Designing a minibinder for an Anaeromyxobacter chalcone isomerase domain-containing protein

Target sequence: MTSFPLRFTLFGALVFAGPAAGPAFARDVAGVRLPEAIEVDDTELRLNGAGLRWATVFNVKVYVSALYLATPSKDPNAIVQADEPKSVLTRFLRRMGKEKIIGAFRQGFERNSGADAEALQPWLERVAAALPAEVKEGMEVAVTYVPGKGTTVAGPSGQVTIAGKPFADAMFRSWLGARPADAGVKKAMLGR

Starting minibinder: SEEEYVEKVARALKPVAGSKEAYEEAKSDARDYLEDQGLSPEEIEDILDRARDPEVDYQLDRQ

A model of the two together, with the target as the first chain:
């Protein structure tokens, strides 16, 4: 049997080829070709939606984030609350420094996670240690929750897994919470 | 030129002057843009300060 240590090889430049089981469909969002399905720990996750963050005043496309779910949904609270596999894949369309990426998650914890935010902030330092100083154009960062395993943040040069549902909830609220990082991306991730 | 940067950034900030969150987000985007242009942190903060409209800041404070 050929070994498939497939943890995060799916998130490289070749992730857009998709698993062979995909229905030959990939969705184009702002020039990013996204497979309609991915596999996470033997569970198929399907593309629920994807959105572009665009700094329109400066005419700069920043990134595309795609939400993959086991159970399709348009209800952001149900998505966060469900103890099911879920993943956000972000393809960067311009370079972005590590401090800005981590700062966005820190702000997301503060905005959306209430009393839990302070206790969860130290775990973001482990995420920071797994990212390069700069994520370059064309690189990807994946945030994947698996029940019983935790949340894996996989970047171009490494990954880290943080146990516990509370950290996963705080991370996914960055895209899906009441005060998301980008309202347009949240809407698009929900299929709208 | 620095004046051109000030004008561009001021144009980006003006539409969002009524929302603290939107204003700070636009400032963060402006910082990223100016870094991409090769400007130093000191130059960037000078441009952001010069792009600030006193009337806009007054609206954001709201007493």
């Amino acid at each position: 049997m050929t070994s498939f240590p497939l943890r995060f090889t799916l998130f490289g430049a070749l992730v857009f080829a998709g698993p062979a089981a995909g229905p030959a469909f990939a969705r184009d969002v702002a020039g990013v070709r996204l497979p309609e399905a991915i596999e996470v720990d033997d569970t198929e996750l399907r593309l629920n939606g994807a959105g572009l963050r665009w700094a329109t005043v400066f005419n700069v496309k920043v990134y595309v984030s795609a939400l993959y779910l086991a159970t399709p949904s348009k209800d952001p609270n149900a998505i966060v609350q469900a103890d099911e596999p879920k993943s956000v894949l972000t393809r960067f369309l311009r370079r972005m420094g590590k401090e800005k990426i981590i700062g966005a998650f820190r702000q997301g914890f503060e905005r959306n996670s209430g009393a839990d935010a302070e206790a969860l902030q130290p775990w973001l330092e482990r995420v920071a240690a797994a990212l390069p100083a700069e994520v370059k154009e064309g690189m990807e960062v994946a945030v994947t929750y698996v029940p019983g395993k935790g949340t894996t943040v996989a970047g171009p040069s490494g990954q880290v897994t943080i146990a516990g549902k509370p950290f996963a909830d705080a991370m996914f609220r960055s895209w899906l919470g009441a005060r998301p990082a980008d309202a347009g991306v949240k809407k698009a991730m929900l299929g709208r | 030129s620095e004046e051109e940067y000030v004008e561009k950034v001021a144009r980006a900030l003006k539409p969002v002057a009524g929302s603290k969150e939107a204003y700070e987000e636009a400032k963060s985007d402006a910082r990223d843009y100016l870094e991409d242009q090769g400007l130093s942190p000191e130059e960037i903060e000078d441009i952001l300060d010069r792009a600030r409209d006193p009337e806009v800041d007054y609206q954001l404070d709201r007493q």

Every structure and outcome described here comes from computation, and none from experiment.

1. Does A12E+S28D affect predicted binding to the target? The template, meaning the best design so far, is for now the starting sequence. It has no reliable placement on the target, so neither A12 in its first helix nor S28 in its second has a known partner. The pair doesn't appear to matter: predicted binding is about the same. The mutant is just as hard to place, and the template stays.

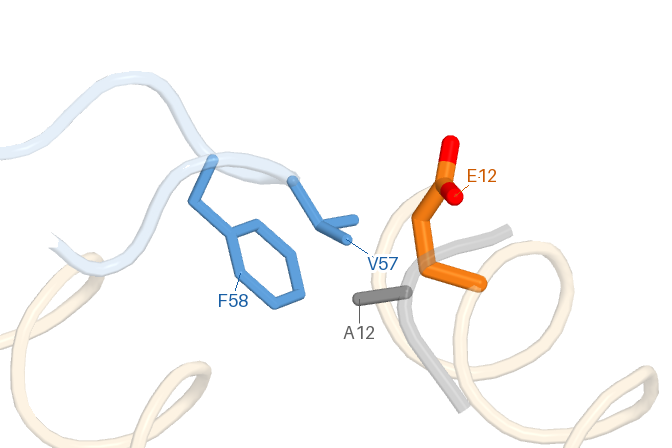
A12E near target V57 and F58, with the old side chain in gray, the new one in orange and target residues in blue. In every panel, a dashed line is a polar contact in that particular model; a bond that most other predictions lack is treated as absent in the text.

2. Is the D36Q mutant predicted to bind more weakly than the template, or more strongly? D36, in the second helix, has no established contact. More weakly, the prediction says. Q36 finds no dependable partner either. The lost negative charge may matter, but there are no contacts to confirm it.

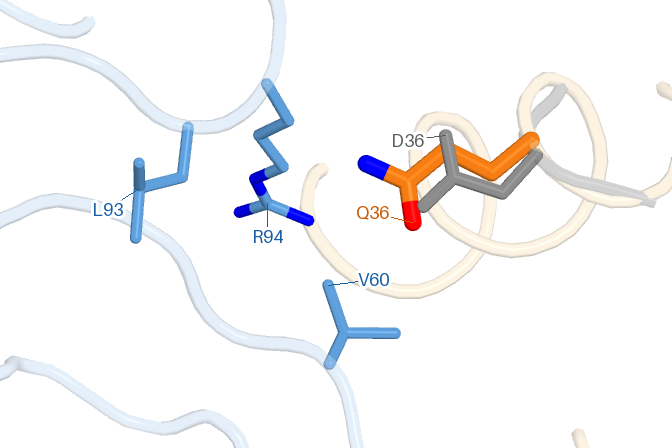
D36Q near target V60, L93 and R94, with the old binder laid onto the new pose.

3. E21P: keep or toss? E21 lies early in the second helix, its partners undetermined. Either would do, since predicted binding hardly moves. P21 rests against target R111, but that contact brings no clear gain and the template keeps E21.

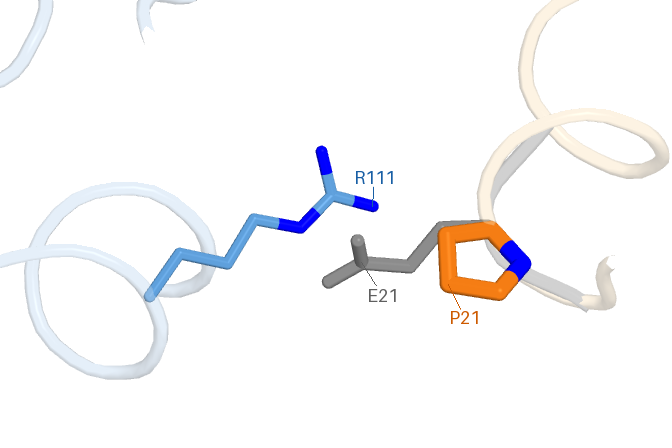
E21P beside target R111, with the old binder laid onto the new pose.

4. Does D29T+Y33F impair modelled binding? These residues sit a turn apart on the second helix, neither with a settled contact. Yes, binding is predicted to suffer. The mutant loses a charge and a hydroxyl group and still cannot be placed reliably, so the blame cannot be assigned to either substitution.

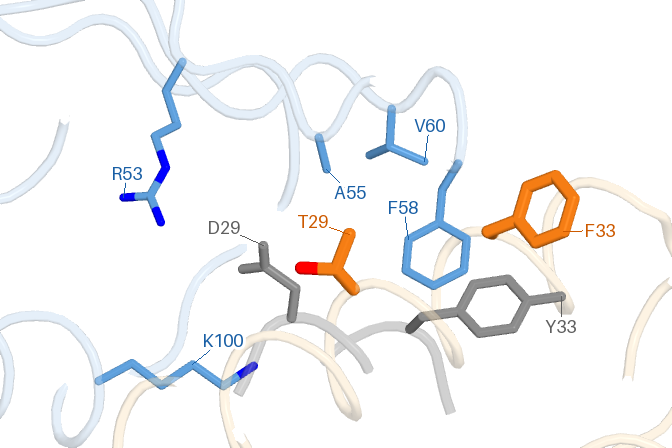
D29T+Y33F with target R53, A55, F58, V60 and K100.

5. Can you tell whether D36G affects predicted binding? The template's D36 still has no known partner. It seems to: modelled binding weakens, and the docking stays uncertain. Glycine can destabilize a helix, but glutamine also did worse here, so the missing carboxylate is the simpler inference.

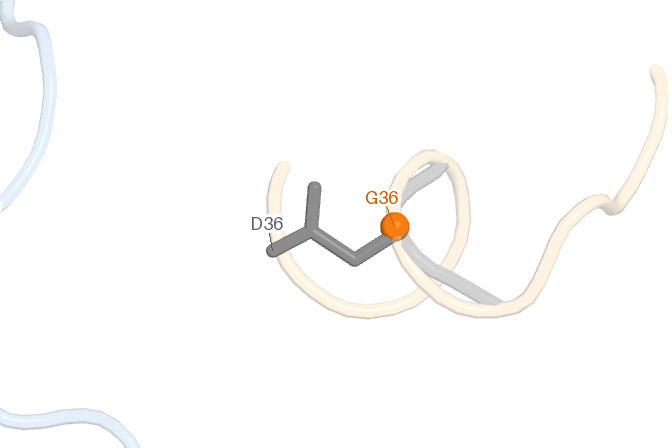
D36G, with the old binder laid onto the new pose and no target residue close enough to draw.

6. Is D29Q expected to bind more weakly or more strongly than the template? D29 sits midway along the second helix, with no contact that can be trusted. Its predicted binding is weaker. Q29 is longer and neutral, and either difference could be responsible; with no firm placement, the structure cannot say.

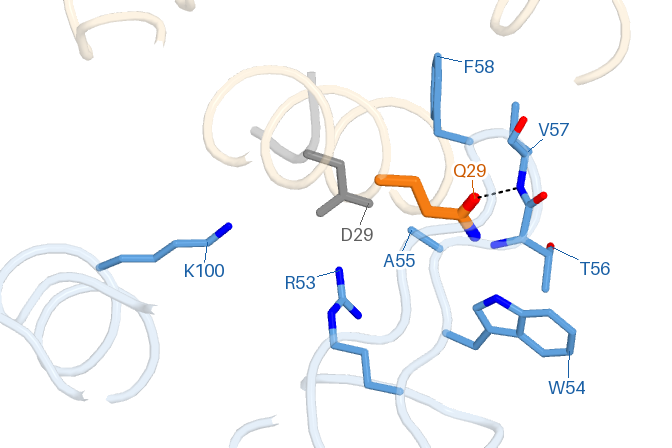
D29Q with target R53, the stretch from W54 to F58, and K100.

7. Is E2M one to keep or to toss? E2 is at the start of the first helix and has no assigned partner. It makes little difference to predicted binding. M2 forms no lasting contact with the target, which probably explains the indifference, and it is not carried forward.

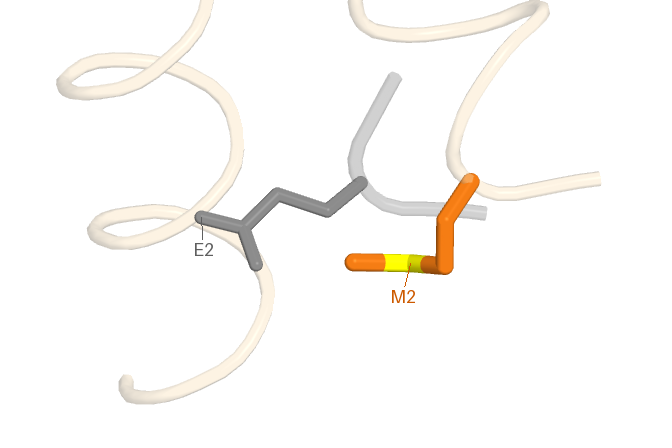
E2M, with no target residue close enough to draw.

8. Does K8R harm computed binding? K8 is a first-helix residue whose contacts are unresolved. No, predicted binding is left intact. Arginine preserves the positive charge and does nothing to settle the docking, so the template is unchanged.

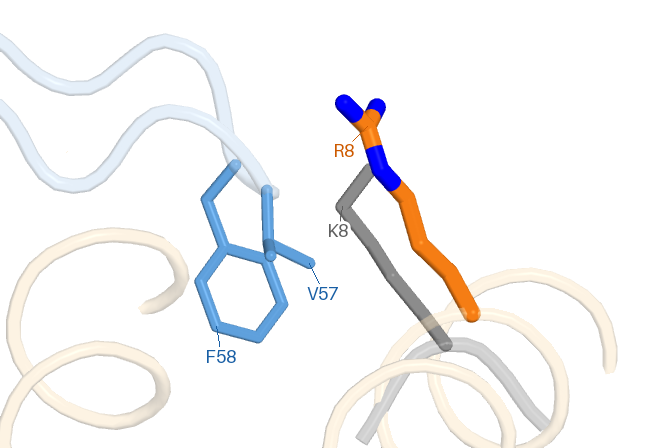
K8R near target V57 and F58.

9. Does E21W+A30K make a difference to predicted binding? Both positions are in the second helix, and neither has a definite partner. It seems to: computed binding weakens. The mutant adds bulk at both and shifts the charge toward positive, but it has no dependable placement to show which change hurts.

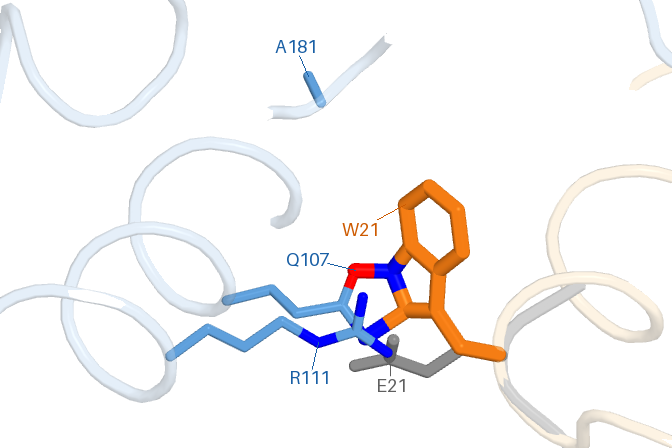
E21W near target Q107, R111 and A181, with the old binder laid onto the new pose.

10. Would E25K be expected to bind more weakly than the template, or more strongly? E25, in the second helix, has no identifiable contact. Probably neither; the two are predicted to be roughly equal. Reversing this charge leaves the binder without a definite site, and the template stays.

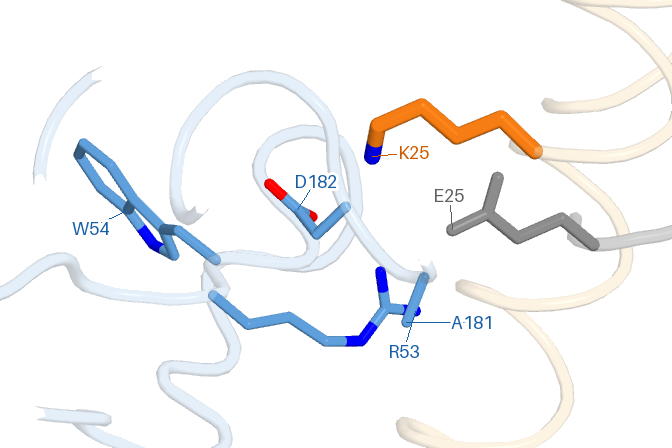
E25K with target R53, W54, A181 and D182.

11. D32L: keep or toss? D32 is another second-helix residue with no established partner. Keep: predicted binding improves greatly, and this mutant becomes the template. The binder now has a well-defined placement. L32 nestles among target V62, R94, M96 and K100, and makes a backbone hydrogen bond with R94. Valine, methionine and the hydrocarbon stems of arginine and lysine can form a greasy pocket despite the charges nearby. Leucine plausibly anchors the helix there, whereas aspartate would be costly to bury.

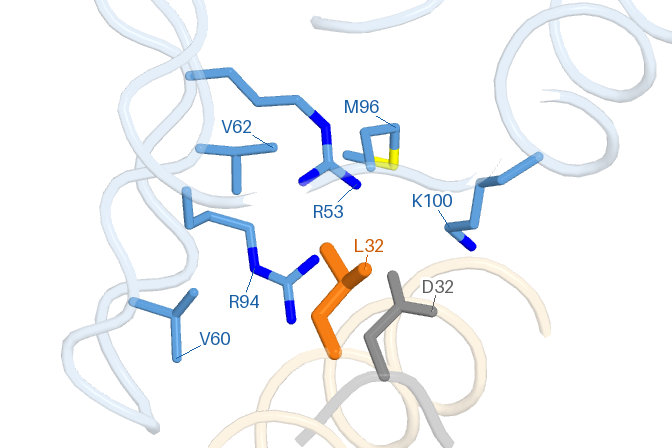
D32L among target R53, V60, V62, R94, M96 and K100.

12. Does E25D+E35L impair modelled binding? In the new template, E25 makes no persistent contact, while second-helix E35 forms a salt bridge with target R94 and a backbone hydrogen bond with R95, both in a loop. Yes, predicted binding is badly impaired. D25 gains a salt bridge to target R111, but L35 only grazes R94 and R95. Losing the polar hold on that loop is a likely cause, although the pair does not isolate it.

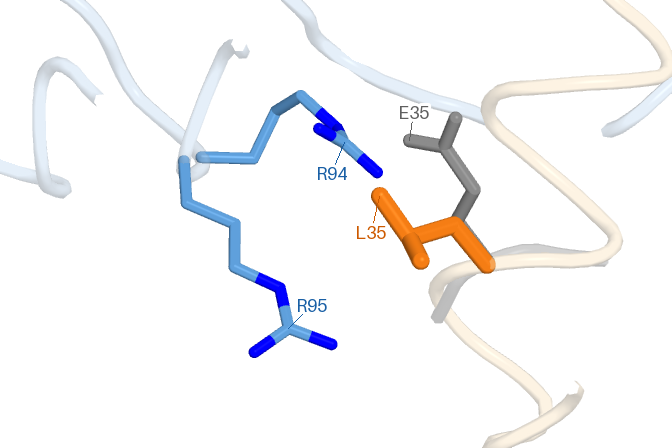
E35L beside target R94 and R95.

13. Can you tell whether E35Q alone affects predicted binding? It replaces the same glutamate that holds target R94 and R95. It seems to: modelled binding weakens. Q35 has nearly the same shape but keeps no stable contact with the target. This suggests that the position needs its negative charge, which leucine also lacked.

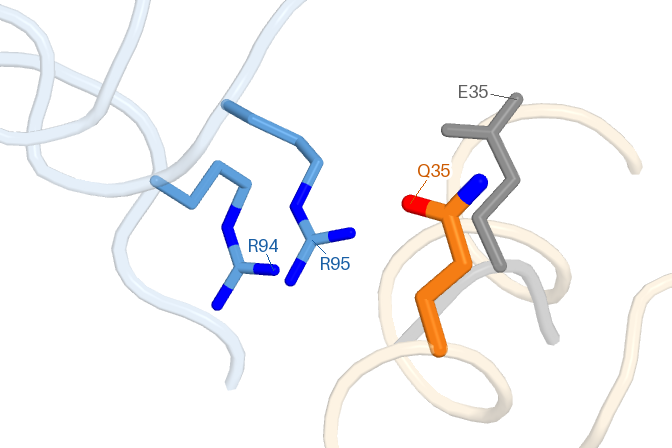
E35Q beside target R94 and R95.

14. Is A12F predicted to bind more weakly or more strongly than the template? From the first helix, A12 lies against target F58. Far more weakly, according to the prediction. F12 touches both V57 and F58 of the target, but the binder's D29 loses its own contact with F58. With the binder docked, the large ring probably crowds a snug fit that alanine allows.

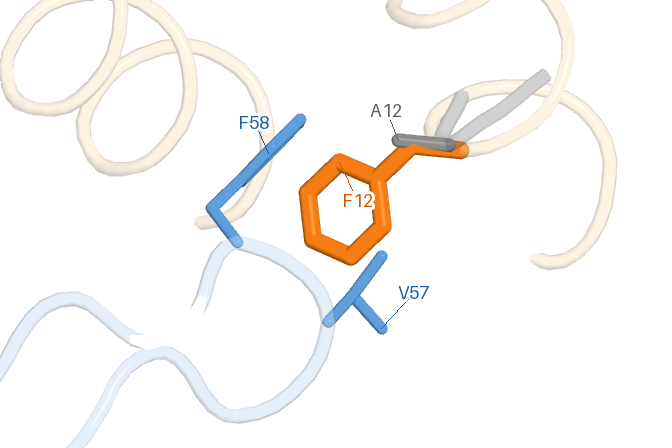
A12F beside target V57 and F58.

15. Is E25K on the present template one to keep or to toss? E25 still has no regular partner on the target. Keep: computed binding improves, and this is the new template. K25 forms a salt bridge with D182, an acidic loop residue in an otherwise largely basic site. The same substitution made no difference in mutant 10, presumably because the charge pair pays off only once L32 holds the helix in place.

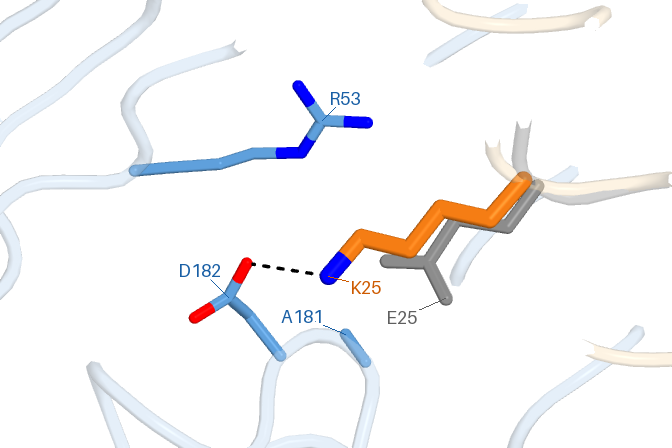
E25K with target R53, A181 and D182.

16. Does D29E+D36E harm computed binding? D29 forms a salt bridge with target R53 and sits against A55 and F58, while D36 pairs with target R94. Yes, predicted binding falls sharply, and the binder loses its reliable placement. Both charges survive, but each side chain is one carbon longer. Reach therefore seems to matter at one or both positions, though the pair cannot show which.

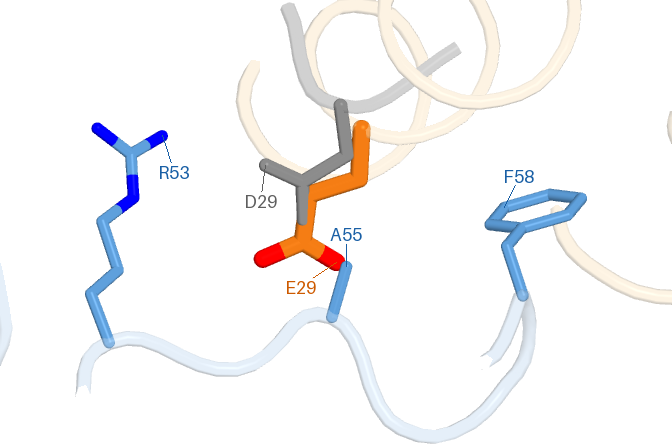
D29E with target R53, A55 and F58.

17. Does A26T+R31E affect modelled binding? In the second helix, A26 only brushes target F58, and R31 only brushes target K100. It seems to: predicted binding improves, and both substitutions enter the template. T26 still makes slight contact with F58, while E31 forms a salt bridge with K100. The binder's S28 gains a hydrogen bond to that lysine, and its E35 gives up a salt bridge to it. Turning a like charge into an opposite one is the likelier source of the gain, but neither substitution is tested alone.

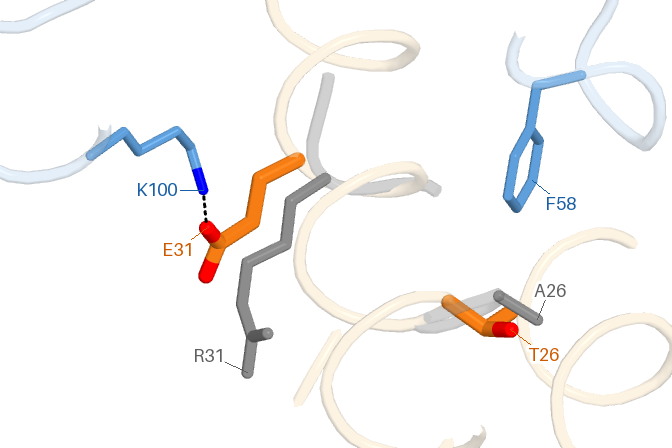
A26T+R31E with target F58 and K100.

18. Would E21K+Y33W be expected to bind more weakly than the template, or more strongly? E21 leans on target R111 and forms salt bridges with R111 and R179, while Y33 lies against target F58 and V60. Probably neither; predicted binding is roughly equal, so the template stands. K21 loses the salt bridges but lies along both arginines and hydrogen-bonds to the backbone of target P180. W33 keeps the tyrosine's partners. Both positions may be tolerant, or the two effects may cancel.

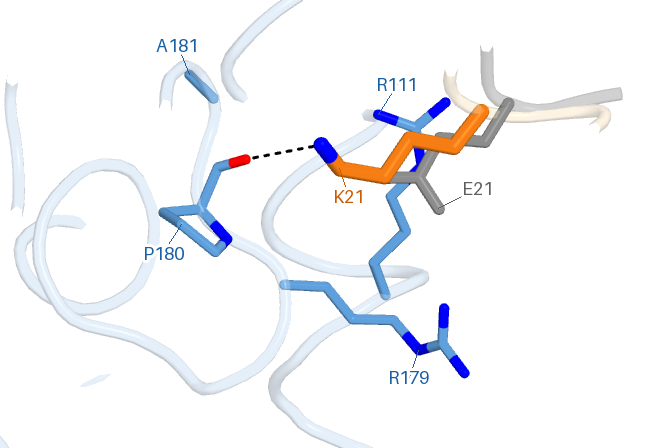
E21K with target R111, R179, P180 and A181.

The best design overall carries E25K+A26T+R31E+D32L and is predicted to bind far better than the start, with a confidently modelled interface.

Final minibinder: SEEEYVEKVARALKPVAGSKEAYEKTKSDAELYLEDQGLSPEEIEDILDRARDPEVDYQLDRQ

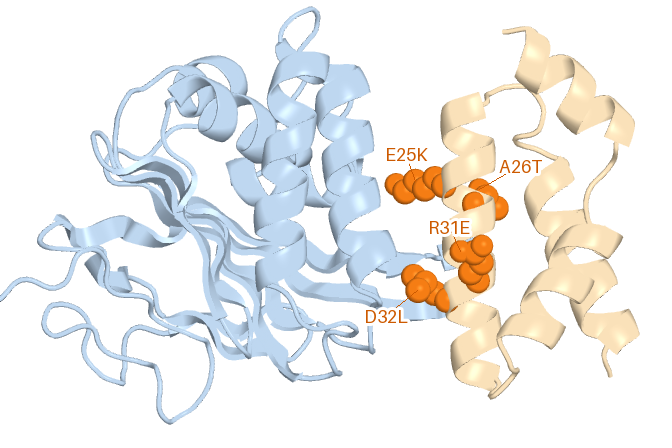
The final complex, with the target in pale blue, the binder in pale orange and the side chains that differ from the start as orange spheres.

For this target, the predictions favor a binder helix with a hydrophobic anchor flanked by matched charges. Leucine at binder position 32, set among target V62, R94, M96 and K100, gives the largest gain. A second nonpolar patch forms around target F58, which meets binder K8, A12, D29, A30 and Y33. Here the models favor a small side chain at 12 and accept tyrosine or tryptophan at 33.

Around these patches, the predictions favor acids facing the target's basic residues: binder D29 for R53, E35 and D36 for R94, and probably E31 for K100, helped by a hydrogen bond from S28. Binder position 25 instead suits a lysine, which pairs with target D182 and hydrogen-bonds to the backbone of A181. Binder E21 pairs with target R111 and R179 but appears replaceable.

The changes to avoid, on these predictions, are a bulky ring at binder position 12, removing the charge at 29, 35 or 36, and lengthening both aspartates at 29 and 36 together. The evidence on charge is firmest at 35, since the neutral replacements at 29 and 36 are tested only before the binder has a settled placement.